The target is a type II toxin-antitoxin system HicA family toxin from Actinomycetes.

Target sequence, possibly a single domain: MPVLVMAPLTSATMGEQWPSLRGRRMRAILERLCGDPVRREGSHCTFRSPKTGELFTFAYHDNREIRGHMVRRILVVDVGLKTEEARREAR

Starting antibody Fv, with heavy and light chains each numbered sequentially: VH: QVQLVESGAEVKKPGSSVKVSCKASGGTSSSPQVSWVRQAPGRGLEWMGRFHTILGIANYAQNFPGRVTITADKSTSTVYMELRSLTSDDTAVYYCARNYGGSALMVWGQGTMVTVSS VL: AIRMTQSPSTLSASVGDRVTITCRASQTIDKLLAWYQQKPGKAPKLLIYDASKLHSGVPSRFSGSGSGTEFTLTISSLQPDDFATYYCQQDYDGNGYTFGQGTRLEIK

Predicted complex (target, then binder):
Amino acid sequence: MPVLVMAPLTSATMGEQWPSLRGRRMRAILERLCGDPVRREGSHCTFRSPKTGELFTFAYHDNREIRGHMVRRILVVDVGLKTEEARREAR
Amino acid sequence: QVQLVESGAEVKKPGSSVKVSCKASGGTSSSPQVSWVRQAPGRGLEWMGRFHTILGIANYAQNFPGRVTITADKSTSTVYMELRSLTSDDTAVYYCARNYGGSALMVWGQGTMVTVSS
Amino acid sequence: AIRMTQSPSTLSASVGDRVTITCRASQTIDKLLAWYQQKPGKAPKLLIYDASKLHSGVPSRFSGSGSGTEFTLTISSLQPDDFATYYCQQDYDGNGYTFGQGTRLEIK
């Protein structure tokens, strides 16, 4: 029985891996989709989810990287983008 | 700056529907969200719902169950609010308004008078 | 739904007076409260958001304060242009924004 001897594509590469983003880029995405922050206190910005109407908060700095799993959570869960929409925004 | 221009006044019969338009013009940047708020003569303000023009998501107030539909036409920068099954209690001025910071309503249309009478 | 109650319903005052309008929420709304001014035949105009932040172009004689359930709008020195009805609005419940019943400010 031939085993697939080619290097297998990992499922993390195909669907679970998300790029990190600089804080300024995430801020631009959030401001375009959610509007100006409802509240800003230092580095913490509070936005309203366009999907759920609920508030969410996170800290960002223009040059600090936001890890890929957090990019996904913010865009998919908090903002309410569909996964493919969120991937396009994160590129 | 940005201005919201609503459609003209309407007189409707009970049981019919009305569709009010809200067109954005001028200005530089605007929130993707448009709310509708109404005000019966001599009364206070009542939020009806909002529409997100990029995501196409609507959220409606609970006191209009099944009667309100908010839609948009991207090609004309126009948002529409349709209220169905009109009664005389729906006689009001209908405003569209834009959110620039979360939920604060910073820019308002001039209002559309809708009169429901037999 | 979160009920917003304003007091007084009508307020008469003279030019130069300091006036205060109160808004009470039926539950905590944090600082998520806006104030609007409306003149007869006109759309409302935003004055204050997040309880205390002045909207661009609003005269500095307007101020807001409060958190939780009790909020105030203050006009430090009343001007003739301030004759209007004032509304508070909570935006804590993102699916059920509600307004106070209004306070009509009459200038003597």
């Amino acid at each position: 029985m031939p085993v697939l001897v080619m290097a297998p594509l990992t499922s993390a590469t195909m669907g679970e891996q998300w790029p990190s983003l600089r804080g300024r880029r995430m801020r631009a995405i959030l401001e375009r989709l959610c509007g100006d922050p409802v509240r800003r206190e230092g580095s913490h910005c509070t936005f309203r989810s366009p999907k759920t109407g609920e508030l969410f908060t996170f800290a960002y700095h223009d040059n600090r990287e936001i890890r890929g799993h957090m990019v996904r959570r913010i865009l998919v869960v908090d903002v309410g983008l569909k996964t493919e929409e969120a991937r396009r925004e994160a590129r | 700056q940005v201005q919201l221009v609503e459609s003209g006044a309407e007189v409707k019969k009970p049981g019919s529907s009305v569709k009010v338009s809200c067109k954005a013009s001028g200005g530089t940047s605007s929130s993707p969200q448009v709310s509708w708020v109404r005000q019966a003569p001599g009364r206070g303000l009542e939020w009806m719902g909002r529409f997100h023009t990029i995501l196409g998501i609507a959220n409606y107030a609970q006191n209009f169950p099944g009667r309100v539909t908010i839609t948009a036409d991207k090609s004309t920068s126009t948002v529409y609010m349709e209220l169905r099954s009109l009664t005389s209690d729906d006689t009001a001025v209908y405003y569209c308004a834009r959110n620039y910071g979360g939920s604060a309503l910073m820019v308002w249309g001039q209002g559309t008078m809708v009169t429901v009478s037999s | 739904a979160i009920r917003m109650t304003q007091s007084p319903s009508t307020l008469s005052a003279s030019v130069g007076d300091r006036v205060t309008i109160t808004c009470r929420a039926s539950q905590t709304i944090d600082k998520l409260l806006a104030w609007y001014q409306q003149k007869p035949g006109k759309a409302p105009k935003l004055l204050i958001y997040d309880a205390s932040k002045l909207h661009s172009g609003v005269p500095s004689r307007f101020s807001g304060s409060g958190s939780g359930t009790e909020f105030t709008l203050t006009i430090s020195s009343l001007q003739p242009d301030d004759f209007a009805t004032y509304y508070c609005q909570q935006d804590y419940d993102g699916n059920g924004y509600t307004f106070g019943q209004g306070t009509r400010l009459e200038i003597k």

All structures and outcomes described here are computed predictions, and none was measured in an experiment.

What does heavy p.Asn59Pro, in CDR-H2, do to the starting design?

Predicted binding is essentially unchanged, and the starting design remains the baseline. Heavy Asn59 hydrogen-bonds to the backbone of target Lys51, whereas proline makes no steady contact. Heavy Arg50 gains a bond to the backbone of target Pro50, which may compensate.

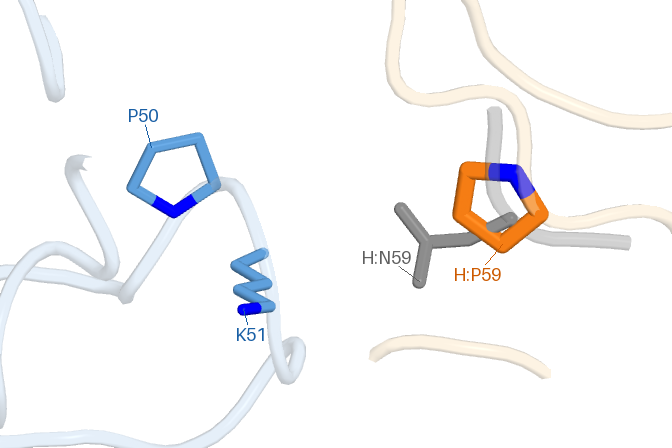
Heavy p.Asn59Pro beside target Pro50 and Lys51, with the old side chain gray, the new one orange and target residues blue. Dashes in these pictures mark polar contacts in a single prediction; the discussion ignores those that don't recur across predictions.

How does heavy p.Gln33Tyr, in CDR-H1, fare?

Predicted binding is improved, and this becomes the baseline. The glutamine only grazes target Cys34. Tyrosine rests against target Cys34 and Pro50 and hydrogen-bonds to the backbone of target Arg48, so its ring and polar tip appear to suit this patch. Heavy Gly102 also gains a backbone bond to target Arg48, while heavy Tyr100 loses one to target Asp36.

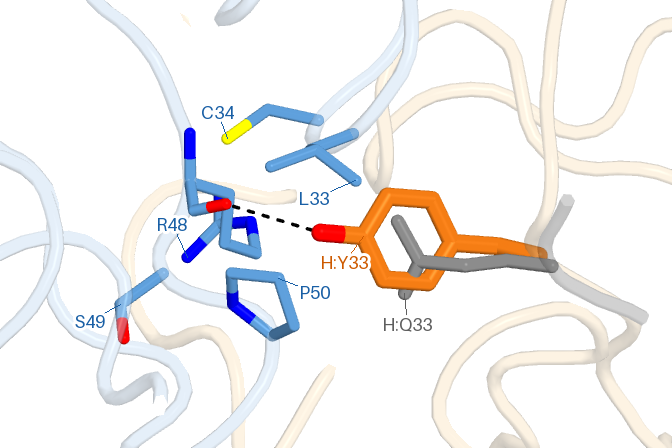
Heavy p.Gln33Tyr with target Cys34, Arg48 and Pro50.

What follows from heavy p.Ala104Pro, in CDR-H3?

The modelled interaction gets weaker, so alanine stays. Neither residue holds a steady contact with the target, yet heavy Pro32 and Tyr33 lose their packing against target Cys34, and the tyrosine loses its hydrogen bond. Proline restricts the backbone and may act indirectly by reshaping the loop.

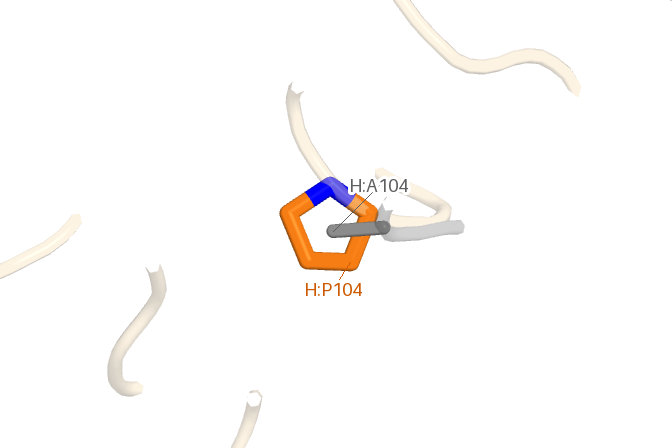
Heavy p.Ala104Pro, with no target residue near enough to draw.

What happens with light p.Tyr92His/p.Asn95Tyr, both in CDR-L3?

This is a much poorer predicted binder and is set aside. Light His92 brushes target Arg48 as tyrosine does, and light Tyr95 keeps the bond to the backbone of target Thr52 while adding packing. The cost may lie elsewhere, since heavy Tyr33 and Asn59 both lose hydrogen bonds to the target backbone.

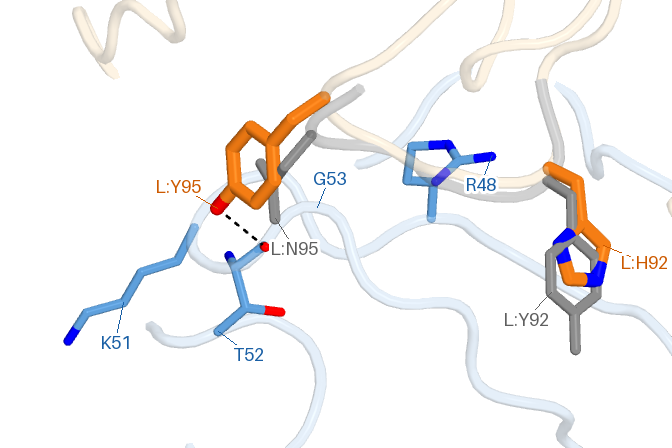
Light p.Tyr92His/p.Asn95Tyr near target Arg48, Thr52 and Gly53.

What comes of pairing heavy p.Tyr100Arg in CDR-H3 with light p.Asp91Tyr in CDR-L3?

The pair is expected to enhance affinity and joins the baseline. Heavy Arg100 turns a marginal contact with target Asp36 into packing and a salt bridge. Light Tyr91 preserves the backbone bond to target Arg48 and adds packing against nonpolar target Val38. Both are sensible chemical matches, but this round cannot divide the credit.

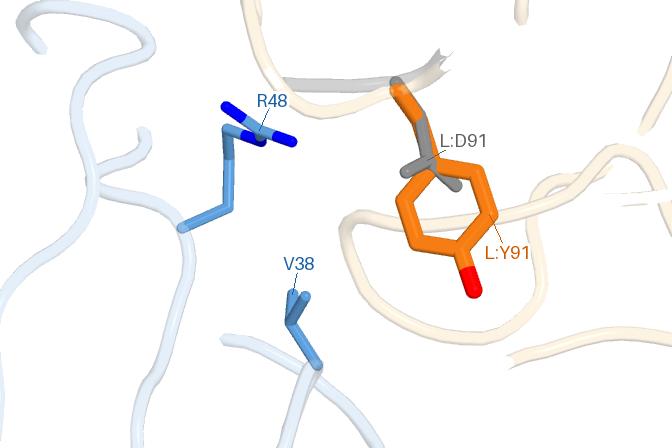
Light p.Asp91Tyr with target Val38 and Arg48.

How does the design respond to heavy p.Pro32Gln in CDR-H1 with light p.Gly94Arg in CDR-L3?

Predicted binding is sharply reduced, and neither mutation is kept. Light Arg94 makes contacts that glycine lacks, including a salt bridge to target Glu54. However, heavy Gln32 trades packing against target Cys34 for a bond to the backbone of target Arg32, and heavy Tyr33 and Ile57 lose contacts. The new polar links apparently fail to offset the disturbance.

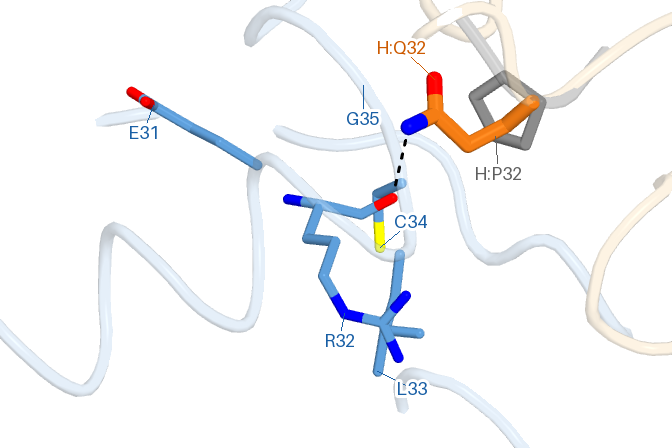
Heavy p.Pro32Gln beside target Arg32, Leu33 and Cys34.

What about heavy p.Gly102Leu in CDR-H3 with light p.Asp30Leu/p.Tyr91Lys in CDR-L1 and CDR-L3?

The modelled interaction gets far weaker, and the baseline stands. The binder shifts on the target, and heavy Leu102 lacks glycine's backbone bond to target Arg48. Light Leu30 touches target Arg39 but cannot form aspartate's salt bridge, while light Lys91 gives up the contacts with target Val38 and Arg48. Light Lys53 also ends up near target Arg40, where like charges may repel.

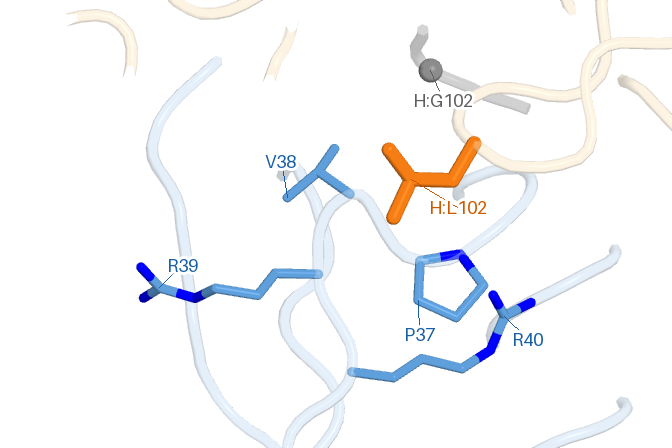
Heavy p.Gly102Leu near target Val38, Arg39 and Arg40, with the old binder overlaid on the new pose.

Where does heavy p.Ile54Arg/p.Leu55Asn in CDR-H2, together with light p.Gly94Ser, lead?

It gives a much poorer predicted binder, which is dropped. Heavy Arg54 exchanges packing against target Leu33 for a salt bridge to target Glu89, but sits near the positive target Arg32. Heavy Asn55 loses leucine's snug contact with target Pro50 and Leu81. Although light Ser94 settles against target Gly53, the lost hydrophobic contact plausibly matters more.

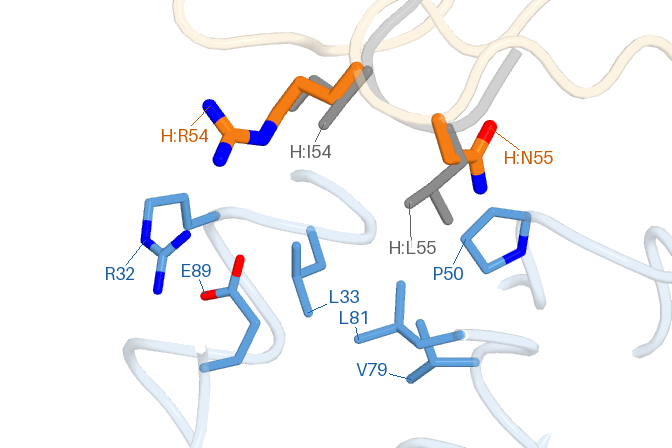
Heavy p.Ile54Arg/p.Leu55Asn among target Arg32, Leu33, Pro50, Leu81 and Glu89.

What is the effect of heavy p.Asn59Asp with light p.Leu32Ile in CDR-L1?

These mutations are expected to reduce affinity greatly and are not retained. Light Ile32 meets target Val38 as leucine does, while heavy Asp59 loses the bond to target Lys51. Proline loses that bond too without penalty, so other causes seem likelier, such as the added charge or the loss of heavy Pro32 and Tyr33 packing against target Cys34.

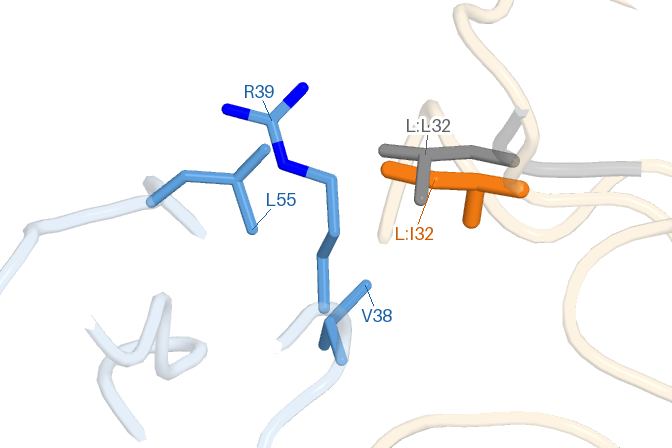
Light p.Leu32Ile with target Val38, Arg39 and Leu55.

How does heavy p.Pro32Leu with light p.Asp30Ser/p.Tyr92Phe compare with the baseline?

Predicted binding is about the same, so the baseline is kept. Heavy Leu32 still lies against target Cys34, and light Ser30 replaces the salt bridge to target Arg39 with a hydrogen bond. Light Phe92 trades a backbone bond to target Arg48 for packing against target Leu55. Heavy Tyr33 loses its packing and hydrogen bond, so those losses do not always signal a weaker prediction.

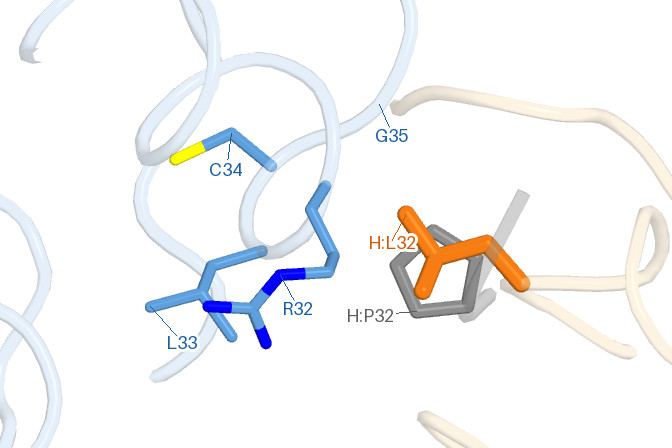
Heavy p.Pro32Leu near target Leu33, Cys34 and Gly35.

What if heavy p.Gly102Glu is combined with light p.Leu32Trp?

Predicted binding is greatly reduced, and the pair is discarded. In the baseline, heavy Gly102 bonds to target Arg48 and light Leu32 contacts target Val38. The variant cannot be placed reliably on the target, so its contacts offer no explanation. Crowding by the larger side chains is one possibility.

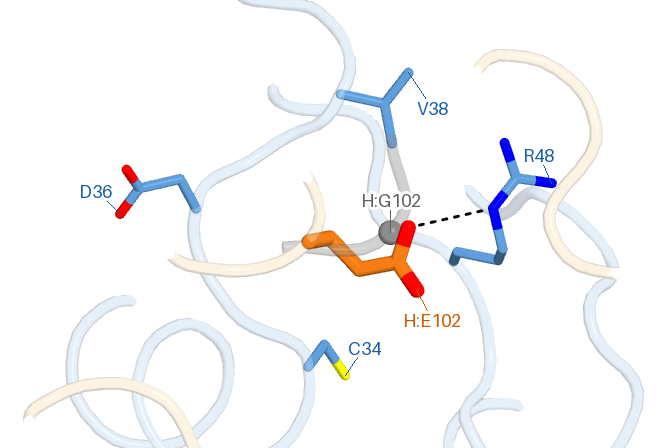
Heavy p.Gly102Glu with target Cys34, Asp36, Val38 and Arg48.

What results from heavy p.Pro32Asp/p.Gly102Ala with light p.Gly94Pro?

The modelled interaction gets much weaker, leaving the baseline in place. Light Pro94 gains packing against target Arg48, but the binder moves. Heavy Asp32 lacks proline's contact with target Cys34, and heavy Ala102 and Tyr33 no longer bond to target Arg48. Replacing two glycines may restrict useful loop shapes, though neither change is tested alone.

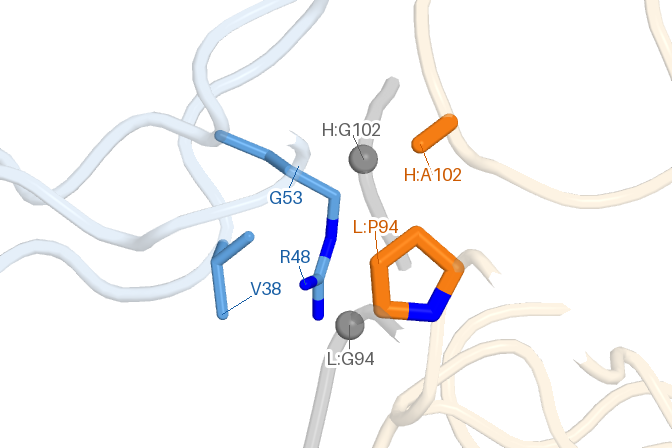
Heavy p.Gly102Ala and light p.Gly94Pro near target Val38, Arg48 and Gly53.

How do heavy p.Pro32Tyr/p.Leu55Ser and light p.Gly94Ala perform together?

They make a far poorer predicted binder and are left behind. Light Ala94 gains packing against target Gly53 and Glu54. Meanwhile, heavy Tyr32 loses the contact with target Cys34, and heavy Ser55 only skims target Pro50 and no longer reaches target Leu81. As with asparagine, a polar residue at heavy position 55 seems a poor match for this nonpolar patch.

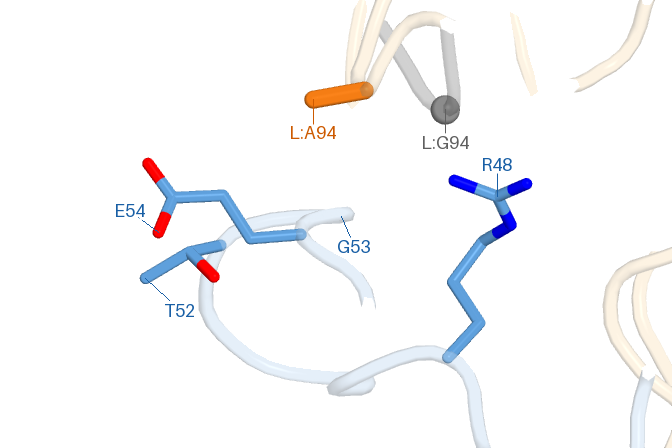
Light p.Gly94Ala beside target Arg48, Gly53 and Glu54.

What changes with heavy p.Arg100Thr and light p.Leu32Ser?

Predicted binding is strongly reduced, so the baseline holds. Heavy Thr100 loses the salt bridge and packing with target Asp36, and light Ser32 retains only a faint contact with target Val38. Both side chains are probably too short for these roles, and threonine also lacks the complementary charge.

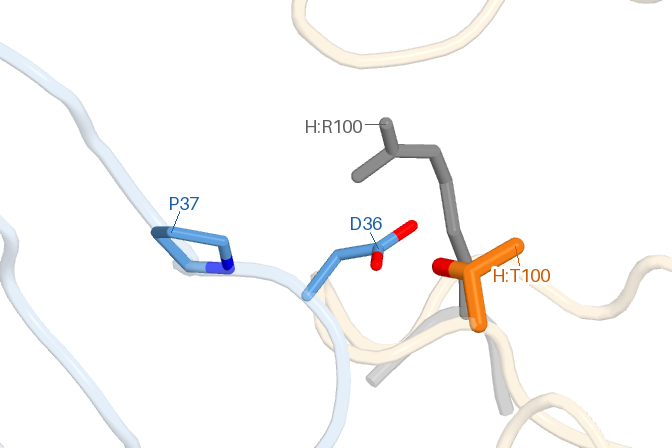
Heavy p.Arg100Thr with target Asp36 and Pro37.

What do heavy p.Val34Leu/p.Ile57Met, in CDR-H1 and CDR-H2, and light p.Tyr92Lys do?

Predicted binding is improved, and all three enter the baseline. The contacts do not readily explain why. Heavy position 34 has no steady target contact either way, and heavy Met57 lies against target Pro50 and Lys51 just as isoleucine does. Light Lys92 loses a backbone bond to target Arg48 and makes only glancing contacts.

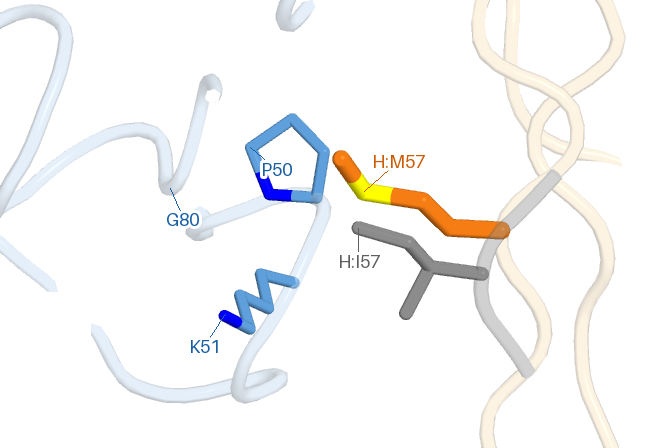
Heavy p.Ile57Met near target Pro50, Lys51 and Gly80.

The best design overall carries heavy p.Gln33Tyr/p.Val34Leu/p.Ile57Met/p.Tyr100Arg and light p.Asp91Tyr/p.Tyr92Lys. It is a far better predicted binder than the starting design, and its interface is modelled with confidence.

Final sequences: VH: QVQLVESGAEVKKPGSSVKVSCKASGGTSSSPYLSWVRQAPGRGLEWMGRFHTILGMANYAQNFPGRVTITADKSTSTVYMELRSLTSDDTAVYYCARNRGGSALMVWGQGTMVTVSS VL: AIRMTQSPSTLSASVGDRVTITCRASQTIDKLLAWYQQKPGKAPKLLIYDASKLHSGVPSRFSGSGSGTEFTLTISSLQPDDFATYYCQQYKDGNGYTFGQGTRLEIK

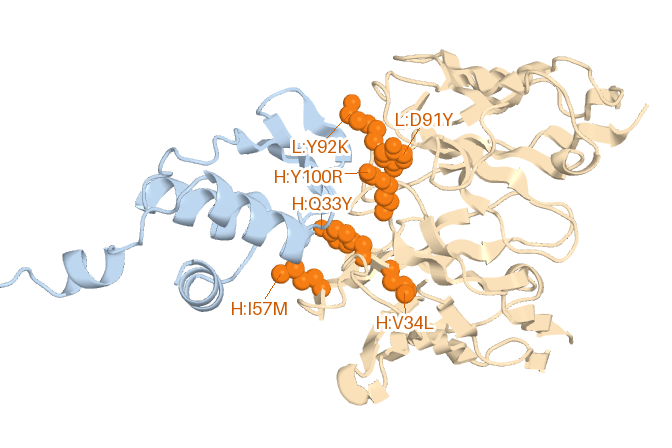
The whole final complex, with the target pale blue, the binder pale orange and side chains that differ from the start as orange spheres.

For this target, the predictions favor nonpolar packing supported by backbone hydrogen bonds. The clearest case is tyrosine at heavy position 33, against target Cys34, Pro50 and the Arg48 backbone, because it improves predicted binding on its own. Hydrophobic side chains at heavy positions 54, 55 and 57 cover the surface around target Leu33, Pro50 and Leu81. Heavy His52 and light Asn95 bond to the backbones of target Leu33 and Thr52, respectively.

The predictions also favor arginine at heavy position 100 together with tyrosine at light position 91. The tyrosine still contacts target Val38 and Arg48 in the final model, although the arginine's salt bridge to target Asp36 is not among the final contacts. Proline or leucine at heavy position 32 maintains packing against target Cys34.

The cautions rest mostly on combined mutations, so individual blame is uncertain. The predictions favor keeping glycine at heavy position 102 and light position 94, and leucine at light position 32. They disfavor proline at heavy position 104 and polar replacements at heavy positions 32, 54 and 55, even when the variant gains a salt bridge.